User: The target is an IPT/TIG domain-containing protein from Deinococcus, and the starting design is a 66-residue minibinder.

Target: MRVFFLSSLLTVGAVGLGLTSCAPAAQVAGVTVTPVLIKLSPAAARGENVTVQGRYLGGPATSKVLLGADGNGAGGYAIPASAVVSWTDSQIVFTVPSNAPVGGSWLYVEVGGMRSTGLPFSVRQ

Starting design: SPIVDEYYFKLYYKFRLKLKQNGFSMGKINKALAKLSKGYDKFESEDDFEDMGKFFKKEFKKLLAQ

The predicted pose of the binder on its target:
């Protein structure tokens, strides 16, 4: 009779209580990773460039840099696209907007709606 | 260096995940990662990997003791 070939164990079948299907093995490549900030300039004046180093920073079309937020990620504002000097998956260079309020806050990067952890960043006089 | 950066990133990511899994708030995670980011520049070569690992382990133990 016909023999079923089981070359993959991605699914364990069971329905209700008989043959419960376990979730298939997760595929993690390129999916749902949170952007990571490793290092950035701790301070800069308006009009100066800031370099952000990280991983999974996406690209400018799907992502934004947030300034002015607190350490819990509340508040803040996105820099305008015109402030971006360069953007790769591992590095962003941006210019501090001319209307950025002076003071200390936290910088975040958001990629496709997923926000990184933050790092402190101050807009200097 | 790219090799030091790659190793640091792996530790950084594991540390962040472990803190989240242990129920730490984003504020505490951000504070801890900022402290580790400030210490990053003292690790210059593969010879520093063991010390880098100890640095992360020490910070993790401090947070668990709070």
């Amino acid at each position: 009779m016909r023999v079923f070939f089981l070359s993959s164990l991605l699914t364990v079948g069971a329905v209700g209580l008989g043959l419960t299907s376990c979730a298939p093995a997760a595929q993690v490549a390129g999916v749902t990773v949170t952007p990571v900030l490793i290092k950035l300039s701790p301070a800069a004046a308006r009009g100066e460039n800031v370099t952000v180093q990280g991983r999974y920073l996406g690209g400018p079309a799907t992502s934004k840099v947030l300034l002015g937020a607190d350490g819990n990620g509340a508040g803040g504002y996105a820099i305008p696209a015109s402030a971006v000097v360069s953007w790769t998956d591992s590095q962003i260079v941006f210019t501090v907007p001319s209307n950025a309020p002076v003071g200390g806050s936290w910088l975040y990067v958001e990629v496709g709606g997923m926000r990184s952890t933050g790092l402190p960043f101050s807009v200097r006089q | 260096s790219p090799i030091v950066d790659e190793y640091y990133f792996k530790l950084y990511y594991k540390f962040r995940l472990k803190l989240k899994q242990n129920g730490f708030s984003m504020g505490k995670i951000n504070k801890a990662l900022a402290k580790l980011s400030k210490g990053y520049d003292k690790f210059e070569s593969e010879d520093d990997f063991e010390d880098m690992g100890k640095f992360f382990k020490k910070e993790f133990k401090k947070l668990l003791a709070q």

How does the binder sit on the target?

Reply: Two helices lie against the target's strands and neighboring loops. From helix 1, binder Y8, F9 and Y12 cover the hydrophobic stretch of target V36, L37 and I38, while E6 pairs with target R55. From helix 2, binder N30 and A34 meet target W106, and D41 pairs with target K39. Every structure and effect described here is predicted, with no measured binding data behind it.

User: Does N30->I improve predicted binding to the target?

Reply: No, it makes predicted binding worse. Binder N30 hydrogen-bonds to target Y108 and the backbones of G71 and G118, while resting against W106 and T117. With isoleucine, the binder cannot be placed reliably. Its side chain is similar in size but forms no hydrogen bonds, which probably explains the loss.

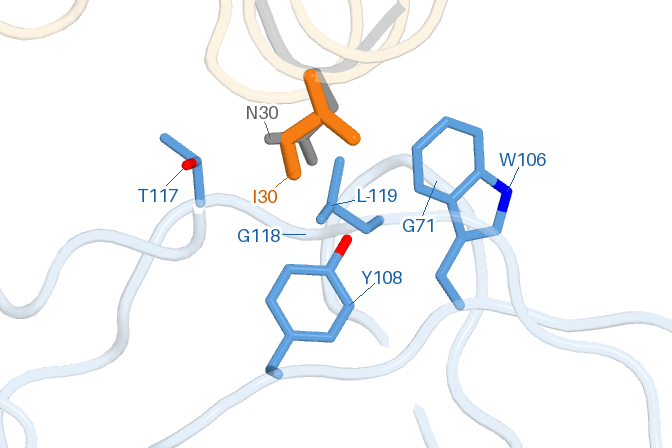
N30->I is overlaid on the earlier pose near target G71, W106, Y108 and G118, with the old side chain gray, the new one orange and target residues blue. Dashes in these pictures mark polar contacts in a single prediction; the text goes by what most predictions agree on, which may be fewer bonds.

User: What's the binding verdict on L33->T?

Reply: Unfavorable: weaker binding is expected. Binder L33, in helix 2, leans on target T117, and the variant's position is uncertain. Threonine is shorter, more polar and less suited to a helix, so it may fail to cover that spot.

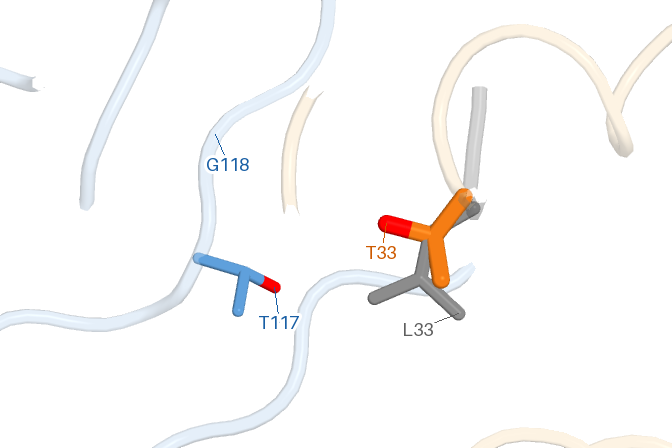
L33->T is shown on the earlier pose beside target T117 and G118.

User: How does the F9->R variant bind compared with the best design so far?

Reply: It is predicted to bind more weakly. The ring of binder F9 lies among target V36, I38, R55 and Y56. No dependable arrangement emerges with arginine, which would plausibly sacrifice hydrophobic packing and bring a positive charge close to target R55.

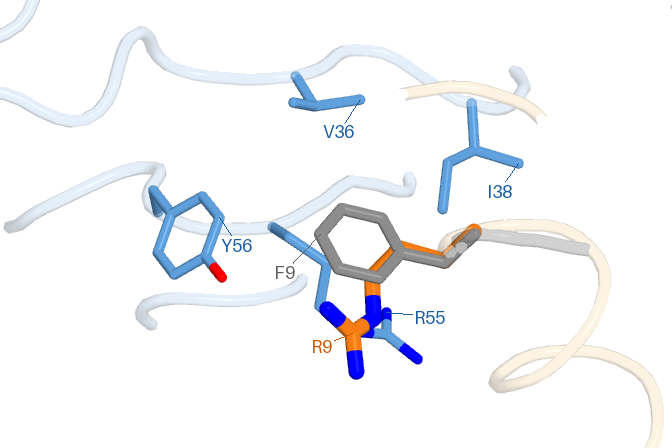
F9->R is shown on the earlier pose among target V36, I38, R55 and Y56.

User: Does S37->T weaken or strengthen the binder's grip?

Reply: It weakens the modelled grip. Binder S37, in helix 2, hydrogen-bonds to the backbone of target I38. Threonine keeps the hydroxyl, but its extra methyl may crowd such a close approach. The variant's placement is too uncertain to confirm that.

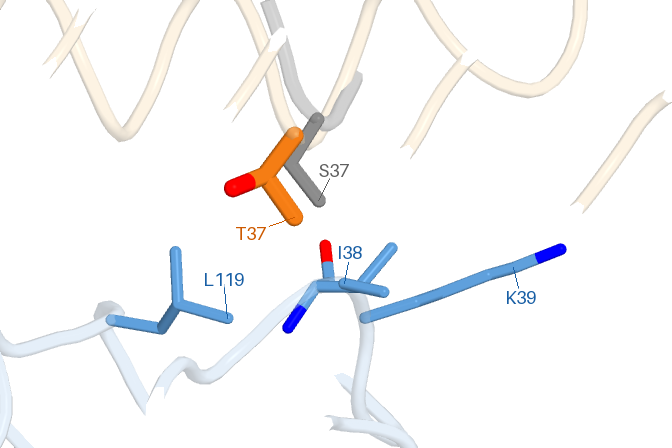
S37->T is overlaid on the earlier pose near target I38, K39 and L119.

User: Does Y40->P make the binder–target association less stable?

Reply: Yes, the computed association becomes less stable. Binder Y40 only grazes target K39, yet the variant has no well-defined binding position. Proline lacks a backbone amide hydrogen and may distort helix 2, which could matter more than losing that light contact.

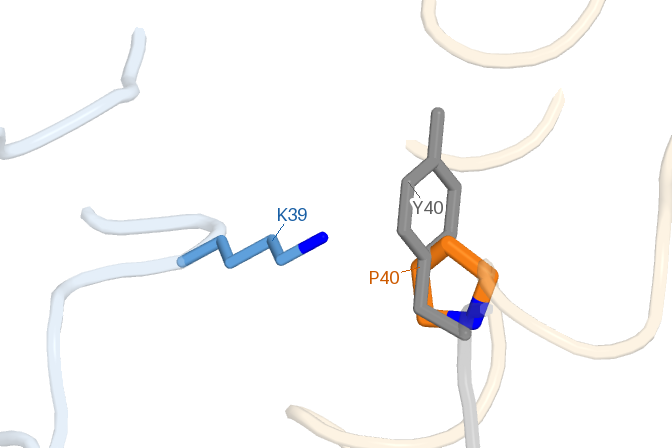
Y40->P is shown on the earlier pose beside target K39.

User: If M26->F + N30->L were the only difference from the best design so far, would binding remain the same?

Reply: No, it is predicted to decrease. In helix 2, binder M26 brushes target G71 and N72, while N30 bonds to target G71, G118 and Y108. The variant yields no trustworthy contacts. Losing those hydrogen bonds fits the isoleucine result, but this step cannot separate the two edits.

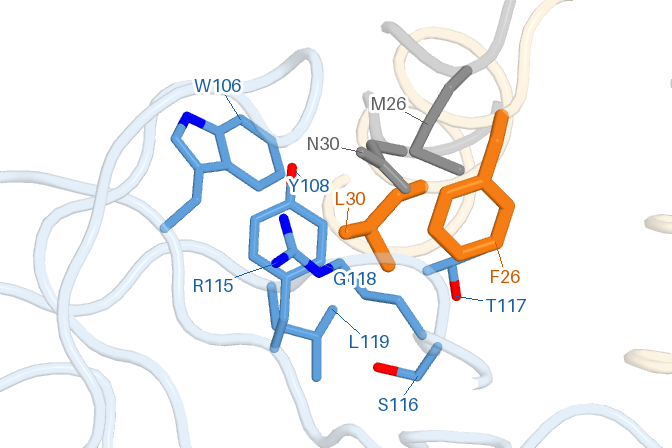
M26->F + N30->L is overlaid on the earlier pose near target W106, Y108, T117 and G118.

User: Does A34->I improve binding?

Reply: No, modelled binding gets worse. The small methyl of binder A34 fits against target W106 and P120. With isoleucine the docking is uncertain, perhaps because a bulky, branched side chain holds helix 2 away from those rings.

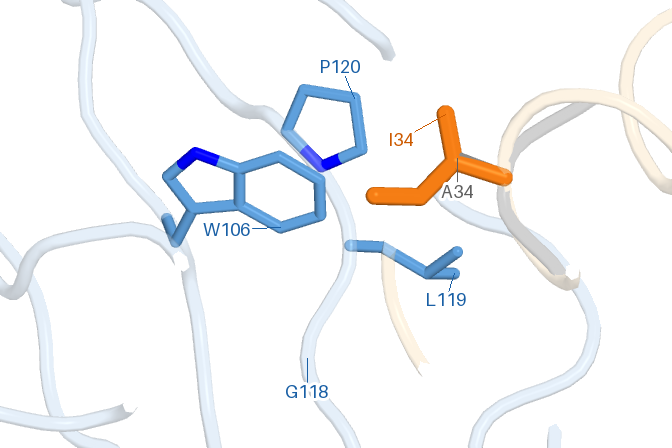
A34->I is shown on the earlier pose near target W106 and P120.

User: What's the verdict on E6->A?

Reply: Unfavorable, with weaker predicted binding, so the starting design remains the best design so far. Binder E6 forms a salt bridge with target R55. Alanine cannot supply that negative charge, a likely reason the variant finds no clear position.

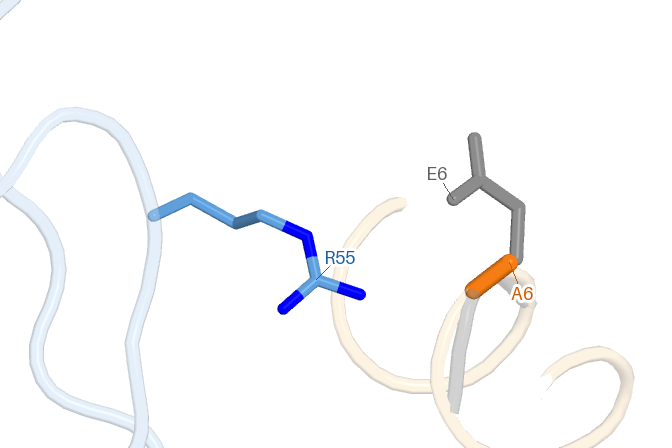
E6->A is overlaid on the earlier pose beside target R55.

User: Describe how the R16->K variant binds by comparison.

Reply: It is expected to bind more weakly. Binder R16, in helix 1, rests on target T34 and T117 and hydrogen-bonds to the backbone of P35. The lysine variant cannot be placed with confidence. It keeps the charge, so arginine's reach or broad, flat end may be what counts.

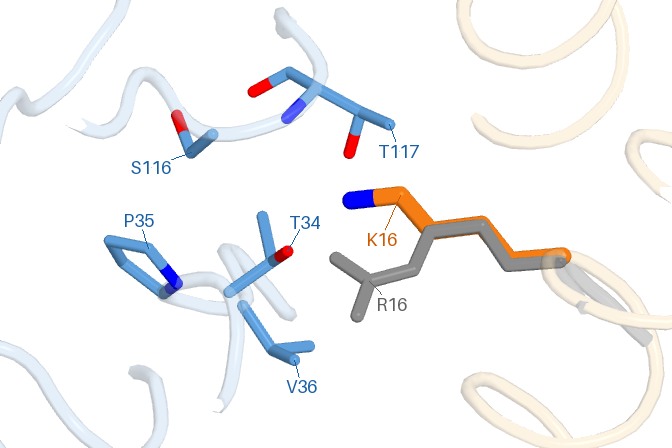
R16->K is shown on the earlier pose near target T34, P35 and T117.

User: Does Y12->L weaken or strengthen the grip?

Reply: It strengthens the predicted grip and is carried forward. Binder Y12 contacts target V36 and L37 and hydrogen-bonds to the L37 backbone. Leucine gives up that bond and sits against target V36 and I38. Its nonpolar side chain may fit this hydrophobic stretch better in the current design.

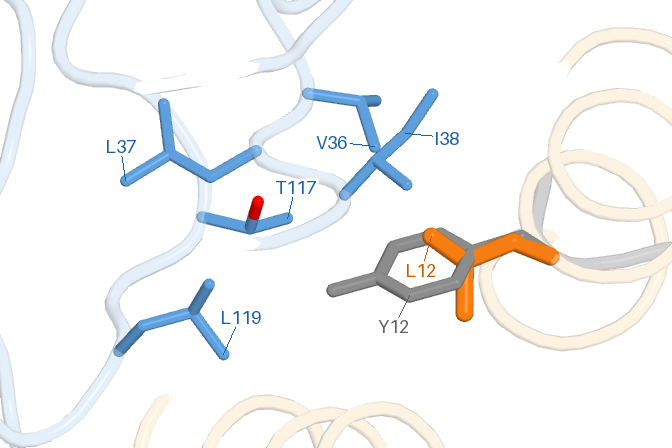
Y12->L is shown with target V36, L37 and I38.

User: Does Y40->D make the association less stable?

Reply: Yes, far less stable in the prediction. In the best design so far, binder Y40 lies against target K39; with aspartate, no reliable complex emerges. An acid might seem a natural partner for lysine, but this short side chain probably cannot replace the ring's packing surface.

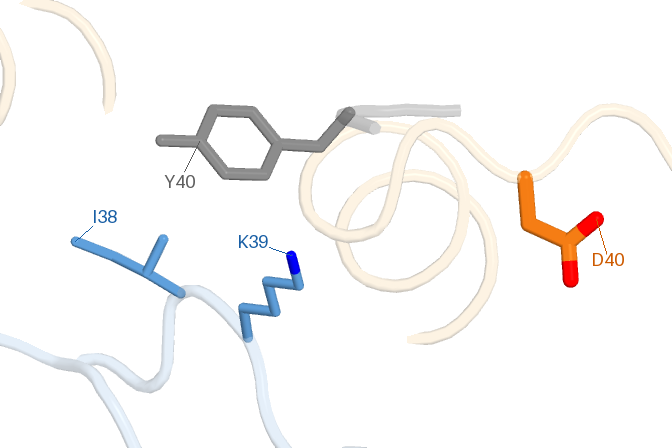
Y40->D is overlaid on the earlier pose near target I38 and K39.

User: If Y8->F + R16->T were the only difference, would binding stay the same?

Reply: No, predicted binding increases greatly, and both edits are kept. Binder F8 rests on target I38 as Y8 does, without the hydroxyl. Binder T16 only skims target T117, where R16 covers both T34 and T117, and binder A34 loses contact with target W106. These contacts do not explain the gain, and neither edit can be credited alone.

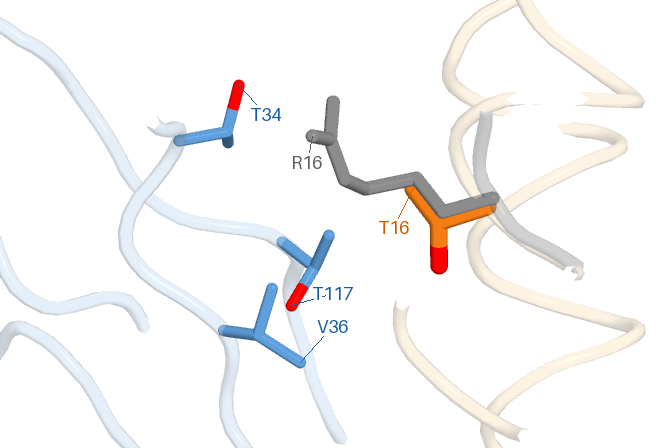
R16->T is shown with target T34, V36 and T117.

User: Does Y40->E improve binding?

Reply: No, computed binding is far worse. Binder Y40 now lies against both target I38 and K39, whereas glutamate holds no lasting contact. Elsewhere, binder F8 loses target I38, binder L12 loses target V36, and binder D41 loses its salt bridge to target K39. As with aspartate, trading the ring for an acid seems to unsettle the wider interface.

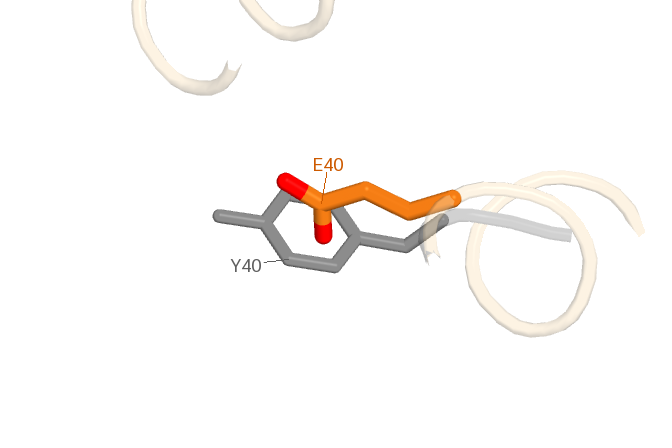
Y40->E is shown with the old binder laid onto the new pose, with no target residue near enough to draw.

User: What's the binding verdict on E6->Y + F9->L?

Reply: Unfavorable: much weaker binding is predicted, with no dependable placement. The edits remove both the charge that pairs with target R55 and the ring that spans target V36, I38, R55 and Y56. Either loss could matter, and their shares are unknown.

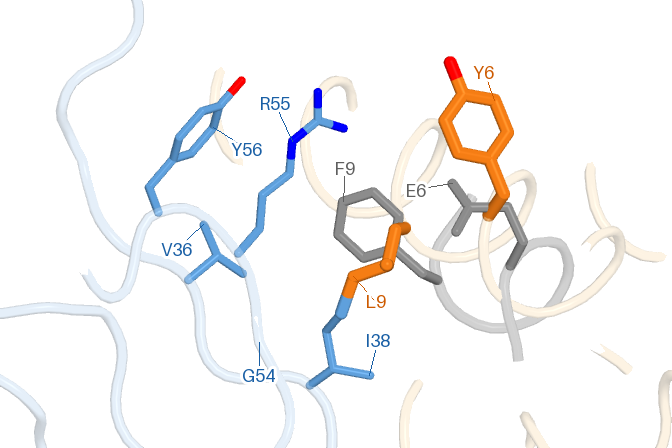
E6->Y + F9->L is shown with target V36, I38, R55 and Y56.

User: How does the T16->Y variant compare with the best design so far?

Reply: It is predicted to bind more tightly, and the edit is kept. Binder T16 hardly reaches target T117, while tyrosine lies against T34 and T117 and hydrogen-bonds to T34. A long, flat side chain with a polar tip appears to suit these loop threonines, which also fits arginine's advantage over lysine.

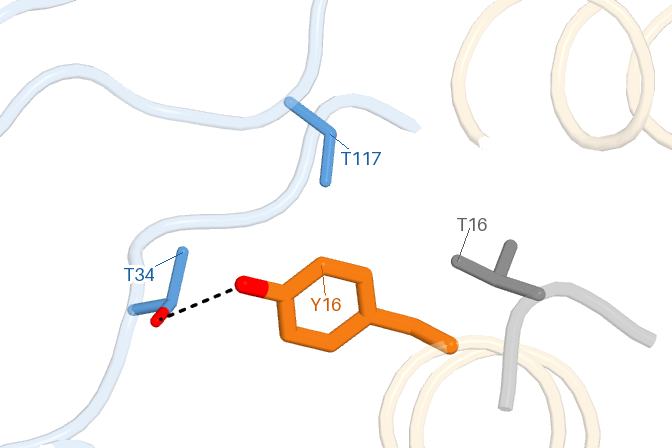
T16->Y is shown with target T34 and T117.

User: Does L12->Y weaken or strengthen the grip?

Reply: It strengthens the modelled grip, so tyrosine returns and is carried forward. Binder Y12 retains leucine's contacts with target V36 and I38, and adds packing against L37 and a hydrogen bond to its backbone. Binder D41 also gains packing against target K39. The earlier preference is reversed, possibly because the edits at binder positions 8 and 16 let tyrosine reach target I38 as well.

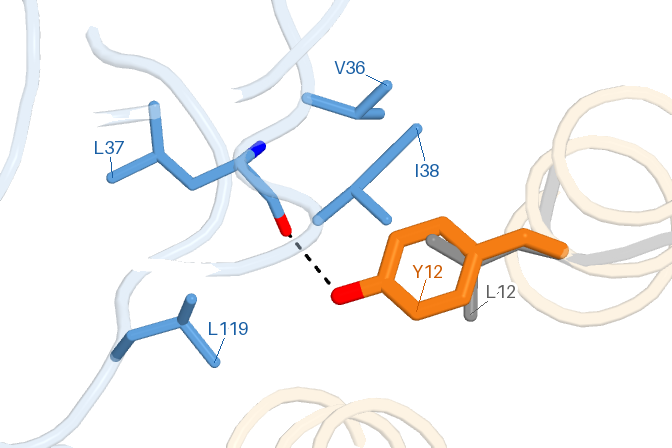
L12->Y is shown with target V36, L37, I38 and L119.

User: Does Y40->H make the association less stable?

Reply: No, predicted stability is about the same, and Y40 stays. Histidine touches target I38 and K39 more lightly than tyrosine, and binder D41 loses its packing against K39. A smaller, largely uncharged ring may be enough here, in contrast to the acids.

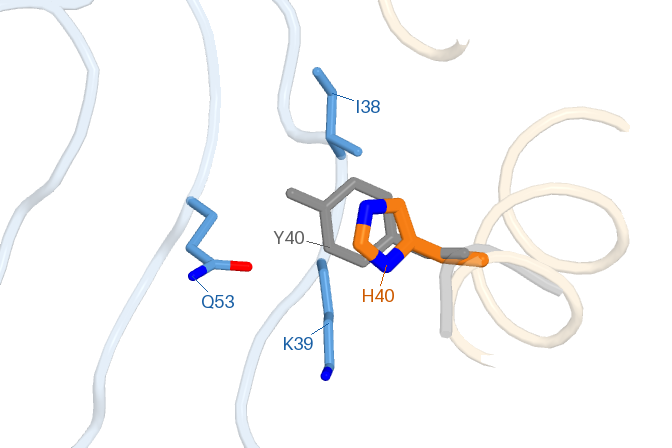
Y40->H is shown with target I38, K39 and Q53.

User: Which design is best overall?

Reply: The best in this series is: SPIVDEYFFKLYYKFYLKLKQNGFSMGKINKALAKLSKGYDKFESEDDFEDMGKFFKKEFKKLLAQ

It differs from the start by Y8->F + R16->Y and is predicted to bind far better, with a confidently modelled interface.

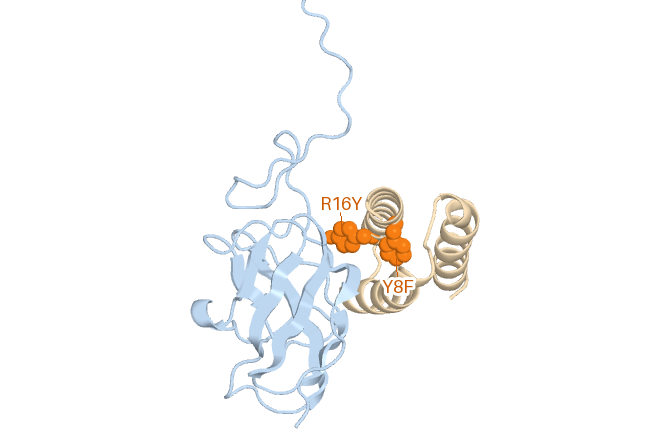
The whole complex shows the target in pale blue and the binder in pale orange, with the side chains from Y8->F + R16->Y as orange spheres.

User: What does this target want from a binder?

Reply: On helix 1, the predictions favor aromatic side chains over the target's V36, L37 and I38: binder F8, F9 and Y12. F8 is never tested alone, and Y12 beats leucine only in the later setting with F8 and Y16. They also favor an acid at binder position 6 for target R55, and a long, flat hydrogen-bonding residue at 16 for target T34 and T117. Binder Y13, never edited, adds a bond to the backbone of target T34 and contacts with V36 and Y56.

On helix 2, they favor asparagine at 30 for hydrogen bonds to target G71, G118 and Y108, and leucine at 33 against target T117. Small residues suit binder positions 34 and 37, next to target P120 and the I38 backbone. A ring at 40, tyrosine or histidine, faces target I38 and K39, while binder D41 supplies the salt bridge.

The predictions argue against acids or proline at binder position 40, a hydrophobic replacement at 30, branched bulk at 34 or 37, threonine at 33, arginine at 9, lysine at 16 and loss of the charge at 6.